The starting design is a nanobody directed at an MD-2-related lipid-recognition domain-containing protein from Alosa. It sits with CDR1 running along a target strand and CDR3 spreading hydrophobic side chains across neighboring strands and loops. All structures and binding outcomes here are computed predictions, not measurements.

Target sequence: MELSFLSLTLFFFTTMAEGVHWPEHVVCSSPHFQLSYASCDPFQDVGFTLNPCTDLHVQSEFNSTISLLLQHSIEELYLSLDLLHGDQKLLHYDEYLCLHHLPRFPFCGRKKGELINHDWPLKIKSIPFKGLFNIWIQLLNQDGYQIACANVTLIHD

Starting nanobody: QVQLQESGGGLVQAGGSLRLSCAASGIILLIAGVAWYRQTPGKQRERIAIIDIGGGTDYVDSVKGRFTISRDDAKNTMYLQMNSLIPEDTAVYYCNLELDFLVFDKTFWGRGTQVTVSS

Here is the predicted structure of the unmutated complex.
């Protein structure tokens, strides 16, 4: 039994264990502000843009665009979010975005197979802590099915 | 889920002292402004002490010199030290967080703890 065969077997399993990974998309790279994301949804990538691309001390109001294909209907839609700085979790935040009787957004109530392409005004305030932040975002529907998953990386210098 | 839990309230004689605590979960206090409010029956809730995110403190005149707000980031807990208590300090005391961080603009409240100062 050759050592090179065992090494090739370990390499193959290691490569397979890394699995499916959507590419990281750079959304903004300015001198003191960088924003990127990657989908953690096993079934789709997600589209996200941010305009303008400037440092946070220059302005705090942005226009974003989100694009995704609905794998399930969204009569109800629930946001779950974790904010991290390095390895430290700073915030866990839950919010409902769509309720059956109180649709907060135009995309509430859309069905499986519909494309969501929606503009979001965002206010991103300058923060007192510098460095790397990760934002883990998950959207779930009324049946507990995942609608979207994203890991957002924010660098503020 | 962000949750705030007050403790340390109770009955105390005038001239006495109490220390209120507010433990936070689901958020690190360091990223938020922290405050204490109080409310007497029939009146609006009044902010009496605050630590802003930069660490600056402020107090209403009726408690200056007697009350001290502080926080312990290692314990994720804020405090209100209340000295030289008078019957007019009788109220329900609430801890409050104001999160103004990145895309977040949220306010969180504790359930309140009763403080009663007997003459």
């Amino acid at each position: 039994m050759e050592l090179s065969f065992l090494s090739l077997t370990l390499f193959f399993f290691t490569t397979m264990a890394e699995g499916v990974h959507w590419p990281e998309h750079v959304v903004c790279s300015s001198p003191h502000f960088q924003l990127s994301y990657a989908s953690c949804d096993p079934f789709q990538d997600v589209g996200f843009t941010l305009n303008p691309c400037t440092d946070l001390h220059v302005q705090s109001e942005f226009n974003s665009t989100i694009s995704l294909l609905l794998q399930h209907s969204i009569e109800e839609l629930y946001l779950s979010l974790d904010l991290l700085h390095g390895d430290q979790k700073l915030l866990h935040y839950d919010e409902y975005l769509c309720l059956h009787h109180l649709p907060r957004f135009p995309f509430c109530g859309r069905k499986k197979g519909e494309l969501i392409n929606h503009d979001w005004p965002l206010k991103i305030k300058s923060i007192p802590f510098k460095g790397l932040f990760n934002i883990w975002i998950q959207l779930l529907n009324q049946d507990g099915y995942q609608i979207a998953c994203a890991n957002v990386t924010l660098i503020h210098d | 889920q962000v949750q705030l839990q007050e403790s340390g309230g109770g009955l105390v004689q005038a001239g006495g002292s109490l220390r209120l605590s507010c433990a936070a979960s689901g958020i690190i206090l360091l990223i938020a402004g922290v405050a204490w409010y109080r409310q007497t029956p029939g009146k609006q809730r009044e902010r009496i002490a605050i630590i802003d995110i930069g660490g600056g403190t402020d107090y209403v005149d009726s408690v200056k010199g007697r009350f001290t707000i502080s926080r312990d980031d290692a314990k994720n807990t804020m405090y209100l030290q209340m000295n030289s208590l008078i019957p007019e300090d009788t109220a329900v005391y609430y801890c409050n967080l104001e999160l103004d961080f990145l895309v977040f603009d949220k306010t969180f409240w504790g359930r309140g703890t009763q403080v009663t100062v007997s003459s």

Residues are numbered sequentially along each chain, not by an antibody scheme. In CDR1, binder Gly26 and Ile28 form backbone hydrogen bonds with target His92 and Leu90, respectively, while binder Leu30 and Ile31 rest against target Phe129. In CDR3, binder Phe101, Leu102 and Phe104 cover a nonpolar surface that includes target Leu81, Leu83, Ile127 and Leu154. Binder Asp100 and Lys106 add polar links to the target.

## Mutant 1: positions 53 and 99

Binder Ile53, which grazes target Pro128 from CDR2, changes to Met, and binder Leu99, which leans on target Leu91 from CDR3, changes to Tyr. Predicted binding is greatly reduced. No reliable pose emerges, so the new contacts are unknown. Tyrosine may fit poorly against the target leucine, but either mutation could be responsible.

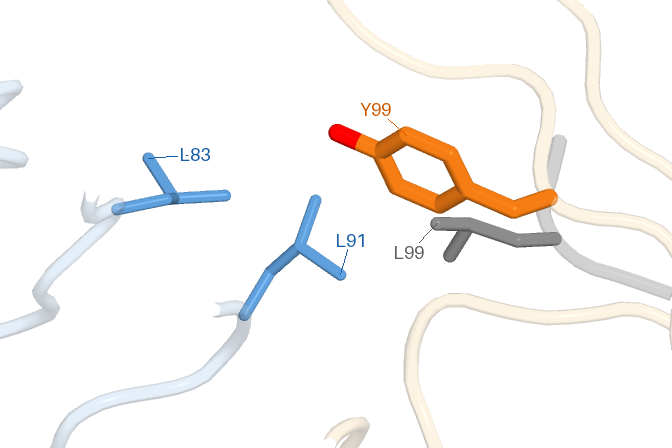
Binder Leu99 to Tyr near target Leu83 and Leu91, with the old side chain gray, the new one orange and target residues blue. Only one of the repeated predictions is pictured each time, with dashes for its possible hydrogen bonds; some don't hold up in repeat predictions, and the text doesn't count them.

## Mutant 2: positions 99 and 101

The mutations are Leu99 to Glu and Phe101 to Ile. The leucine contacts target Leu91, and the phenylalanine lies among target Leu83, Leu90, Ile127, Phe129 and Phe133. Together they sharply reduce predicted binding, leaving the nanobody's placement uncertain. A charge beside a nonpolar surface and the loss of a broad ring are both plausible costs.

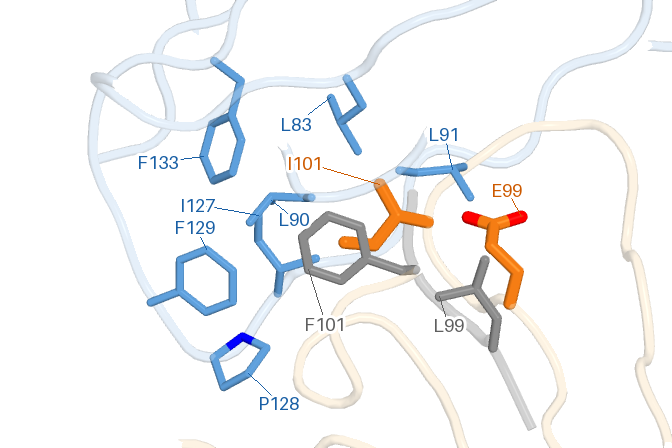
Binder Leu99 to Glu and Phe101 to Ile, with target residues including Leu83, Leu91, Ile127 and Phe133.

## Mutant 3: position 99

Here the only mutation is Leu99 to Asn, at the contact with target Leu91. Predicted binding is again greatly reduced, with no dependable pose. Asparagine is roughly leucine's shape but polar, so the position probably needs a nonpolar side chain, a reading that also fits the Tyr and Glu mutants.

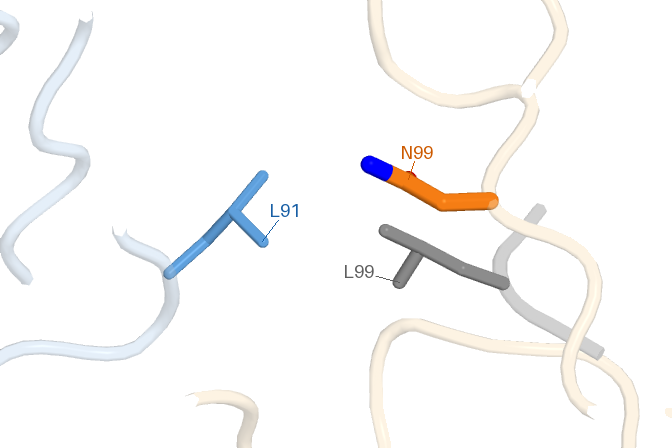
Binder Leu99 to Asn beside target Leu91.

## Mutant 4: positions 100 and 103

In CDR3, Asp100 to Pro replaces a residue that forms a salt bridge with target Lys125, and Val103 to Ala shortens one that touches target Ile124. The pair leaves predicted binding much reduced and the complex poorly defined. Proline removes the charge and restricts the backbone, which may distort the loop, although its effect is not isolated.

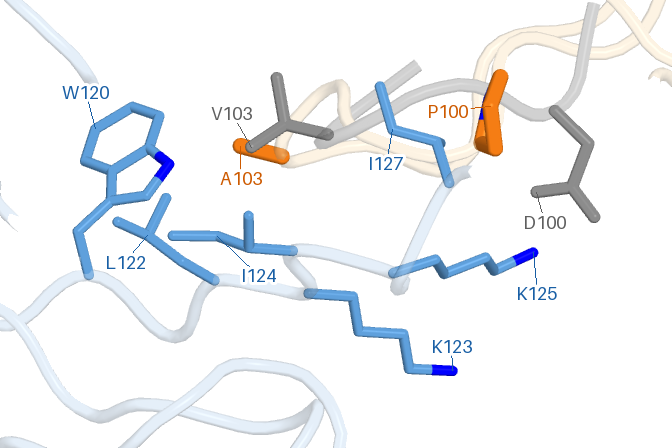
Binder Asp100 to Pro and Val103 to Ala near target Lys123, Ile124, Lys125 and Ile127.

## Mutant 5: positions 102 and 103

Leu102 to Phe is paired with Val103 to Ala. The leucine contacts target Ile127 and Leu154 and shares a backbone hydrogen bond with target Lys125, while the valine meets target Ile124. Predicted binding is improved, and this mutant replaces the starting design as the current lead.

Binder Phe102 keeps the leucine's contacts and also reaches target Leu56, Ile124, Phe133 and His156, while binder Ala103 only skims the surface. The ring probably fills this largely hydrophobic site more completely, perhaps using room freed by alanine. Alanine's presence here also points suspicion toward proline in the previous mutant.

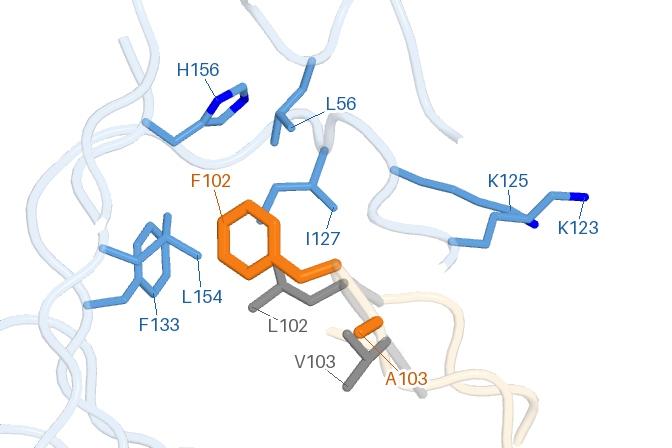
Binder Leu102 to Phe and Val103 to Ala, with target residues including Leu56, Ile127, Phe133, Leu154 and His156.

## Mutant 6: positions 28 and 108

Binder Ile28, which lies against target Leu90, becomes Tyr. Binder Phe108, a CDR3 residue touching target Tyr93 in the current lead, becomes Ala. Predicted binding is strongly reduced. Tyrosine preserves the old contacts, but alanine makes no steady contact, and binder Lys106 loses its hydrogen bond to target Tyr93 and salt bridge to target Glu95. The phenylalanine may brace this end of CDR3, though the tyrosine could share the blame.

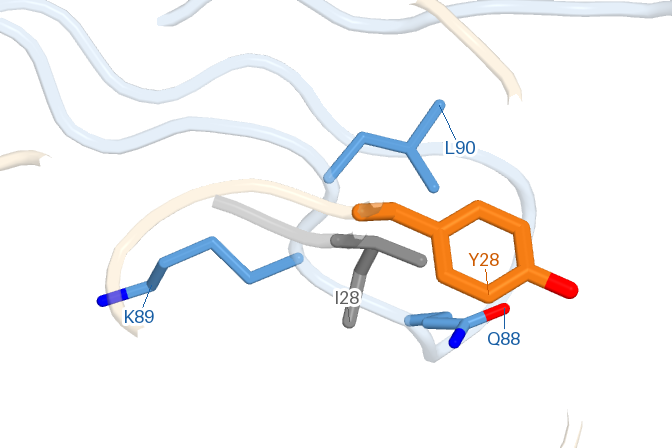
Binder Ile28 to Tyr beside target Gln88, Lys89 and Leu90.

## Mutant 7: positions 102 and 108

Phe102 to Tyr adds a hydroxyl to the ring lying among target Leu56, Ile127 and Leu154, and Phe108 to Met alters the contact with target Tyr93. The result is greatly reduced predicted binding and no trustworthy pose. Burying a hydroxyl without a partner could be costly, as could exchanging a rigid ring for flexible methionine.

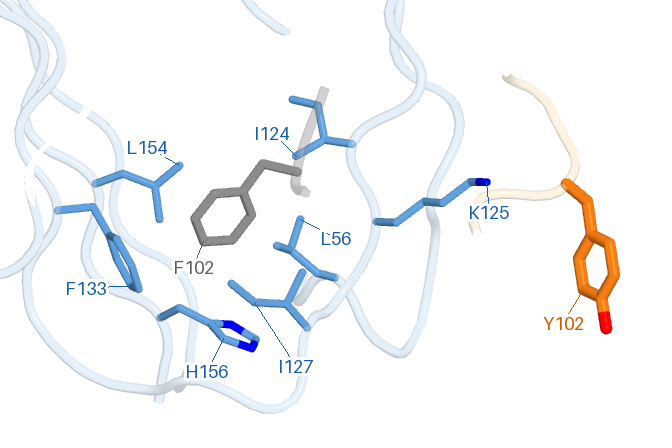
Binder Phe102 to Tyr, overlaid on the current lead's pose, near target Leu56, Ile127, Phe133 and Leu154.

## Mutant 8: positions 30 and 102

This mutant combines Leu30 to Phe, at the CDR1 contact with target Phe129, and Phe102 to His, in the site around target Ile127 and Leu154. Predicted binding is reduced by a wide margin, and the nanobody cannot be placed reliably. Histidine's polar ring may suit the hydrophobic site poorly, but the two effects cannot be separated.

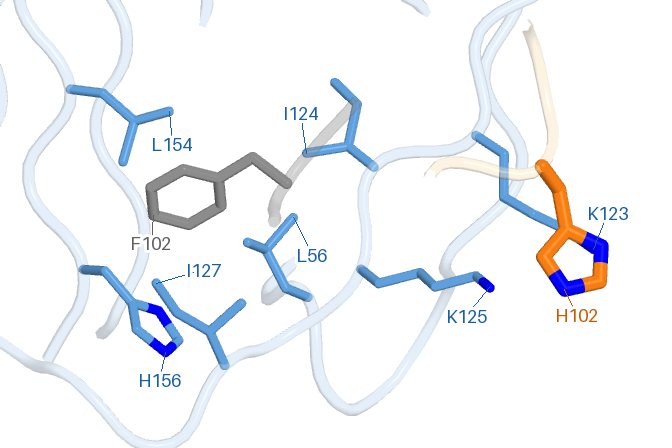
Binder Phe102 to His, overlaid on the current lead's pose, near target Leu56, Ile124, Ile127 and Leu154.

## Mutant 9: positions 103 and 104

Binder Ala103, which brushes target Lys123 and Ile124, changes to Gly, and binder Phe104, which rests on target Leu81 and Leu91, changes to Tyr. These mutations greatly reduce predicted binding and yield no clear pose. Glycine may loosen CDR3, or the new hydroxyl may be unwelcome beside the target leucines.

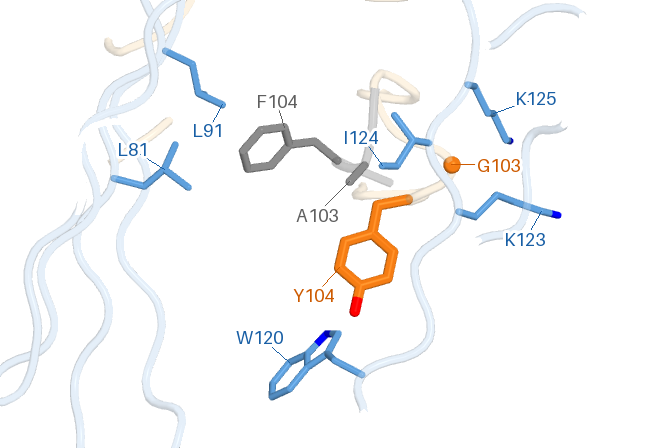
Binder Ala103 to Gly and Phe104 to Tyr, overlaid on the current lead's pose, near target Leu81, Leu91, Lys123 and Ile124.

## Mutant 10: positions 53 and 102

Ile53 to Val trims a side chain that now contacts target Pro128 and Phe129, while Phe102 to Trp enlarges the ring beside target Ile127 and Leu154. Predicted binding is sharply reduced. Tryptophan lies against target Ile124 and Ile135, and its backbone hydrogen bond moves from target Lys125 to Lys123. Valine scarcely reaches the target, and binder Phe101 loses target Leu90, Phe129 and Phe133. Tryptophan may be too large for the site and displace the loop, with valine possibly contributing.

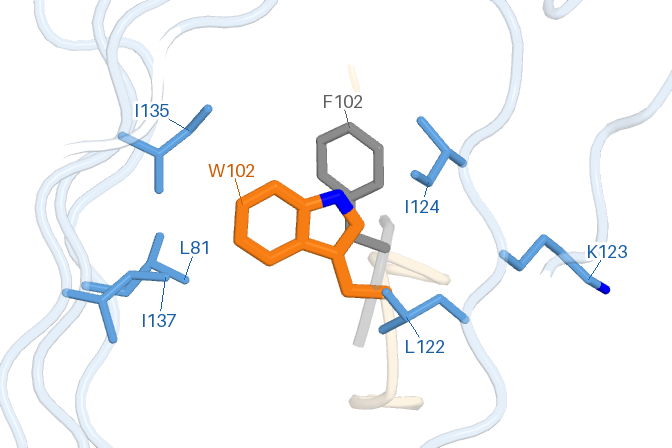
Binder Phe102 to Trp, with the old binder overlaid on the new pose, near target Lys123, Ile124 and Ile135.

## Mutant 11: positions 28 and 106

The mutations are Ile28 to Asp, next to target Leu90, and Lys106 to His, at the residue linking to target Tyr93 and Glu95. Relative to the current lead, predicted binding is greatly reduced. Aspartate keeps the old contacts and adds a hydrogen bond to target Gln88. Histidine still touches target Tyr93 but makes neither of lysine's polar links, a plausible cause, although the new negative charge may also matter.

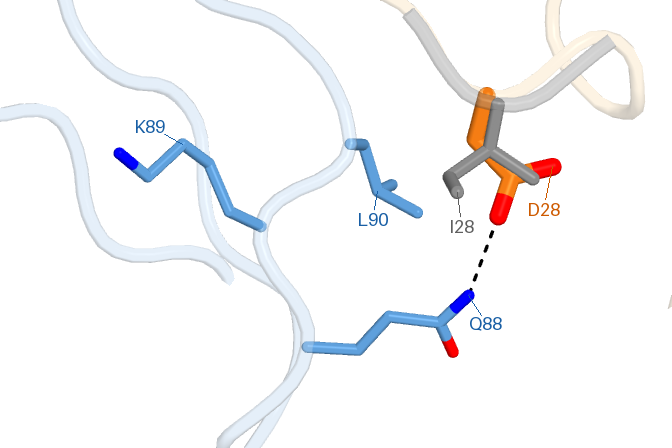
Binder Ile28 to Asp beside target Gln88, Lys89 and Leu90.

## Mutant 12: position 106

Binder Lys106, with its hydrogen bond to target Tyr93 and salt bridge to target Glu95, changes alone to Tyr. Predicted binding is reduced. The ring lies against target Tyr93 without either polar link, and contacts shift elsewhere in CDR3. This suggests that lysine's charged tip supplies something that packing alone does not.

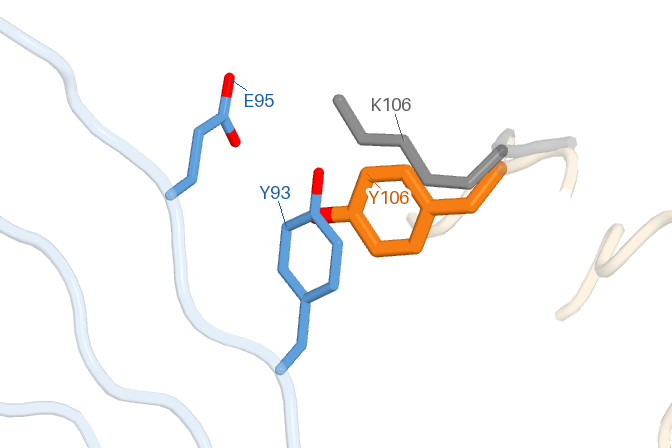
Binder Lys106 to Tyr with target Tyr93 and Glu95.

## Mutant 13: position 28

Ile28 to Arg changes the CDR1 residue that touches target Leu90 and bonds to its backbone. This improves predicted binding, so Arg28 joins Phe102 and Ala103 in the current lead. Arginine makes the same contacts as isoleucine, with a mixture of gains and losses elsewhere. The contacts do not clearly explain the improvement.

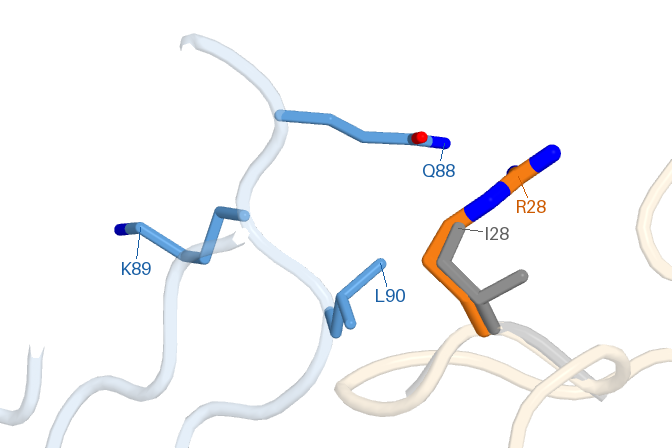
Binder Ile28 to Arg beside target Gln88, Lys89 and Leu90.

## Mutant 14: positions 27 and 28

Binder Ile27, which leans on target Leu91, becomes Lys, and binder Arg28, paired with target Leu90, becomes Ser. Predicted binding is strongly reduced. Lysine takes over the backbone bond to target Leu90, which serine hardly reaches, and binder Gln1 replaces Gly26 as the partner of target His92. CDR1 appears to slip along the strand, perhaps because it loses isoleucine as a hydrophobic anchor, though either mutation could contribute.

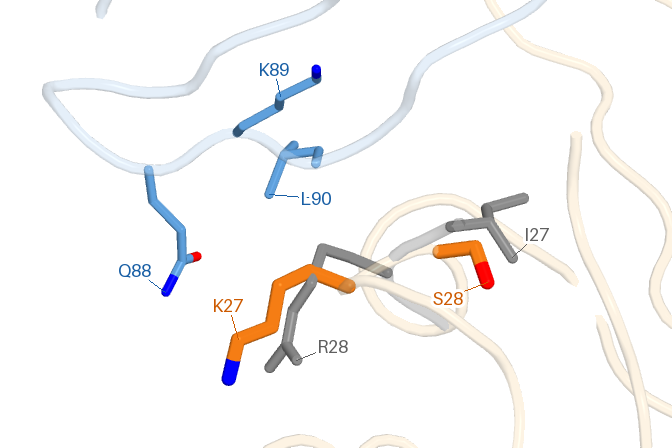
Binder Ile27 to Lys and Arg28 to Ser, with the old binder overlaid on the new pose, near target Gln88, Lys89 and Leu90.

## Mutant 15: position 101

Phe101 to Tyr modifies the ring that contacts target Leu83, Ile127, Pro128 and Phe133 in the current lead. With this mutation, predicted binding is reduced. Of those partners, only target Ile127 remains. The hydroxyl probably keeps the ring from settling into its nonpolar surroundings.

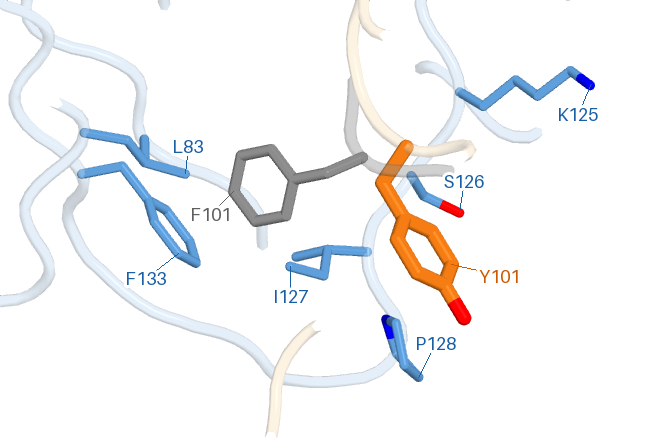
Binder Phe101 to Tyr near target Leu83, Ile127, Pro128 and Phe133.

## Mutant 16: positions 30 and 100

Leu30 to Tyr changes a CDR1 contact with target Phe129, and Asp100 to Arg reverses the charge of the residue paired with target Lys125. Predicted binding is improved, and both mutations enter the current lead.

Tyrosine stays against target Phe129 and adds a hydrogen bond to target Gln88. Arginine only grazes target Lys125 and Ile127, so the salt bridge appears dispensable here. Binder Ile53 and Phe101 also regain contact with target Phe129. The new hydrogen bond is a plausible benefit, but neither mutation is tested alone.

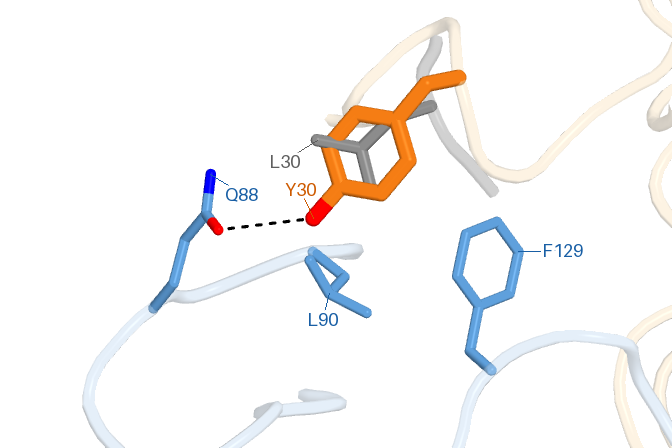
Binder Leu30 to Tyr with target Gln88, Leu90 and Phe129.

## The resulting design

Mutant 16 is the best overall, with predicted binding greatly improved over the start and a confidently modelled interface. It carries Ile28 to Arg, Leu30 to Tyr, Asp100 to Arg, Leu102 to Phe and Val103 to Ala.

Final nanobody: QVQLQESGGGLVQAGGSLRLSCAASGIRLYIAGVAWYRQTPGKQRERIAIIDIGGGTDYVDSVKGRFTISRDDAKNTMYLQMNSLIPEDTAVYYCNLELRFFAFDKTFWGRGTQVTVSS

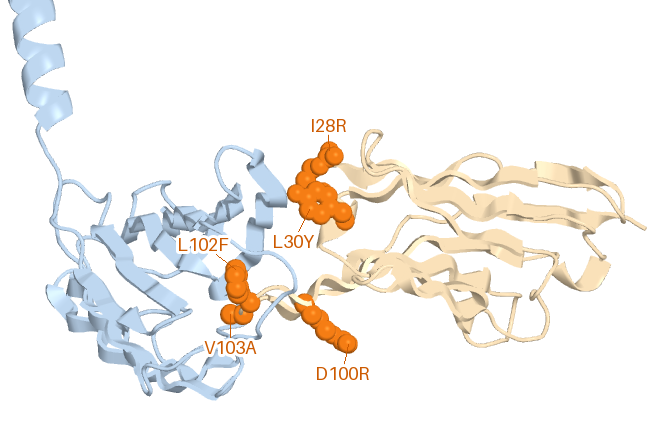
The final complex, with the target pale blue, the binder pale orange and side chains that differ from the start as orange spheres.

## What this target wants

The predictions favor a hydrophobic CDR3 core of closely matched size: binder Leu99 and Phe104 against target Leu91, binder Phe101 among target Leu83, Ile127 and Phe133, and binder Phe102 reaching target Leu56 and Leu154. Beside this core, they favor the positive charge of binder Lys106 facing target Tyr93 and Glu95, probably supported by the ring of binder Phe108. Alanine at binder position 103 and arginine at 100 are accommodated with little direct contact.

In CDR1, the predictions favor backbone pairing of binder positions 26 and 28 with target His92 and Leu90. The preferred binder side chains are nonpolar Ile27, Arg28 and, alongside Arg100, Tyr30, whose hydroxyl has a polar partner within reach.

The clearest things to avoid, shown by single mutations, are added polarity at binder positions 99 and 101 and the loss of the polar links from binder Lys106. Paired mutations argue more tentatively against Tyr, His or Trp at binder position 102, Tyr at 104, Lys at 27, removing the ring at 108, and placing Pro at 100 or Gly at 103.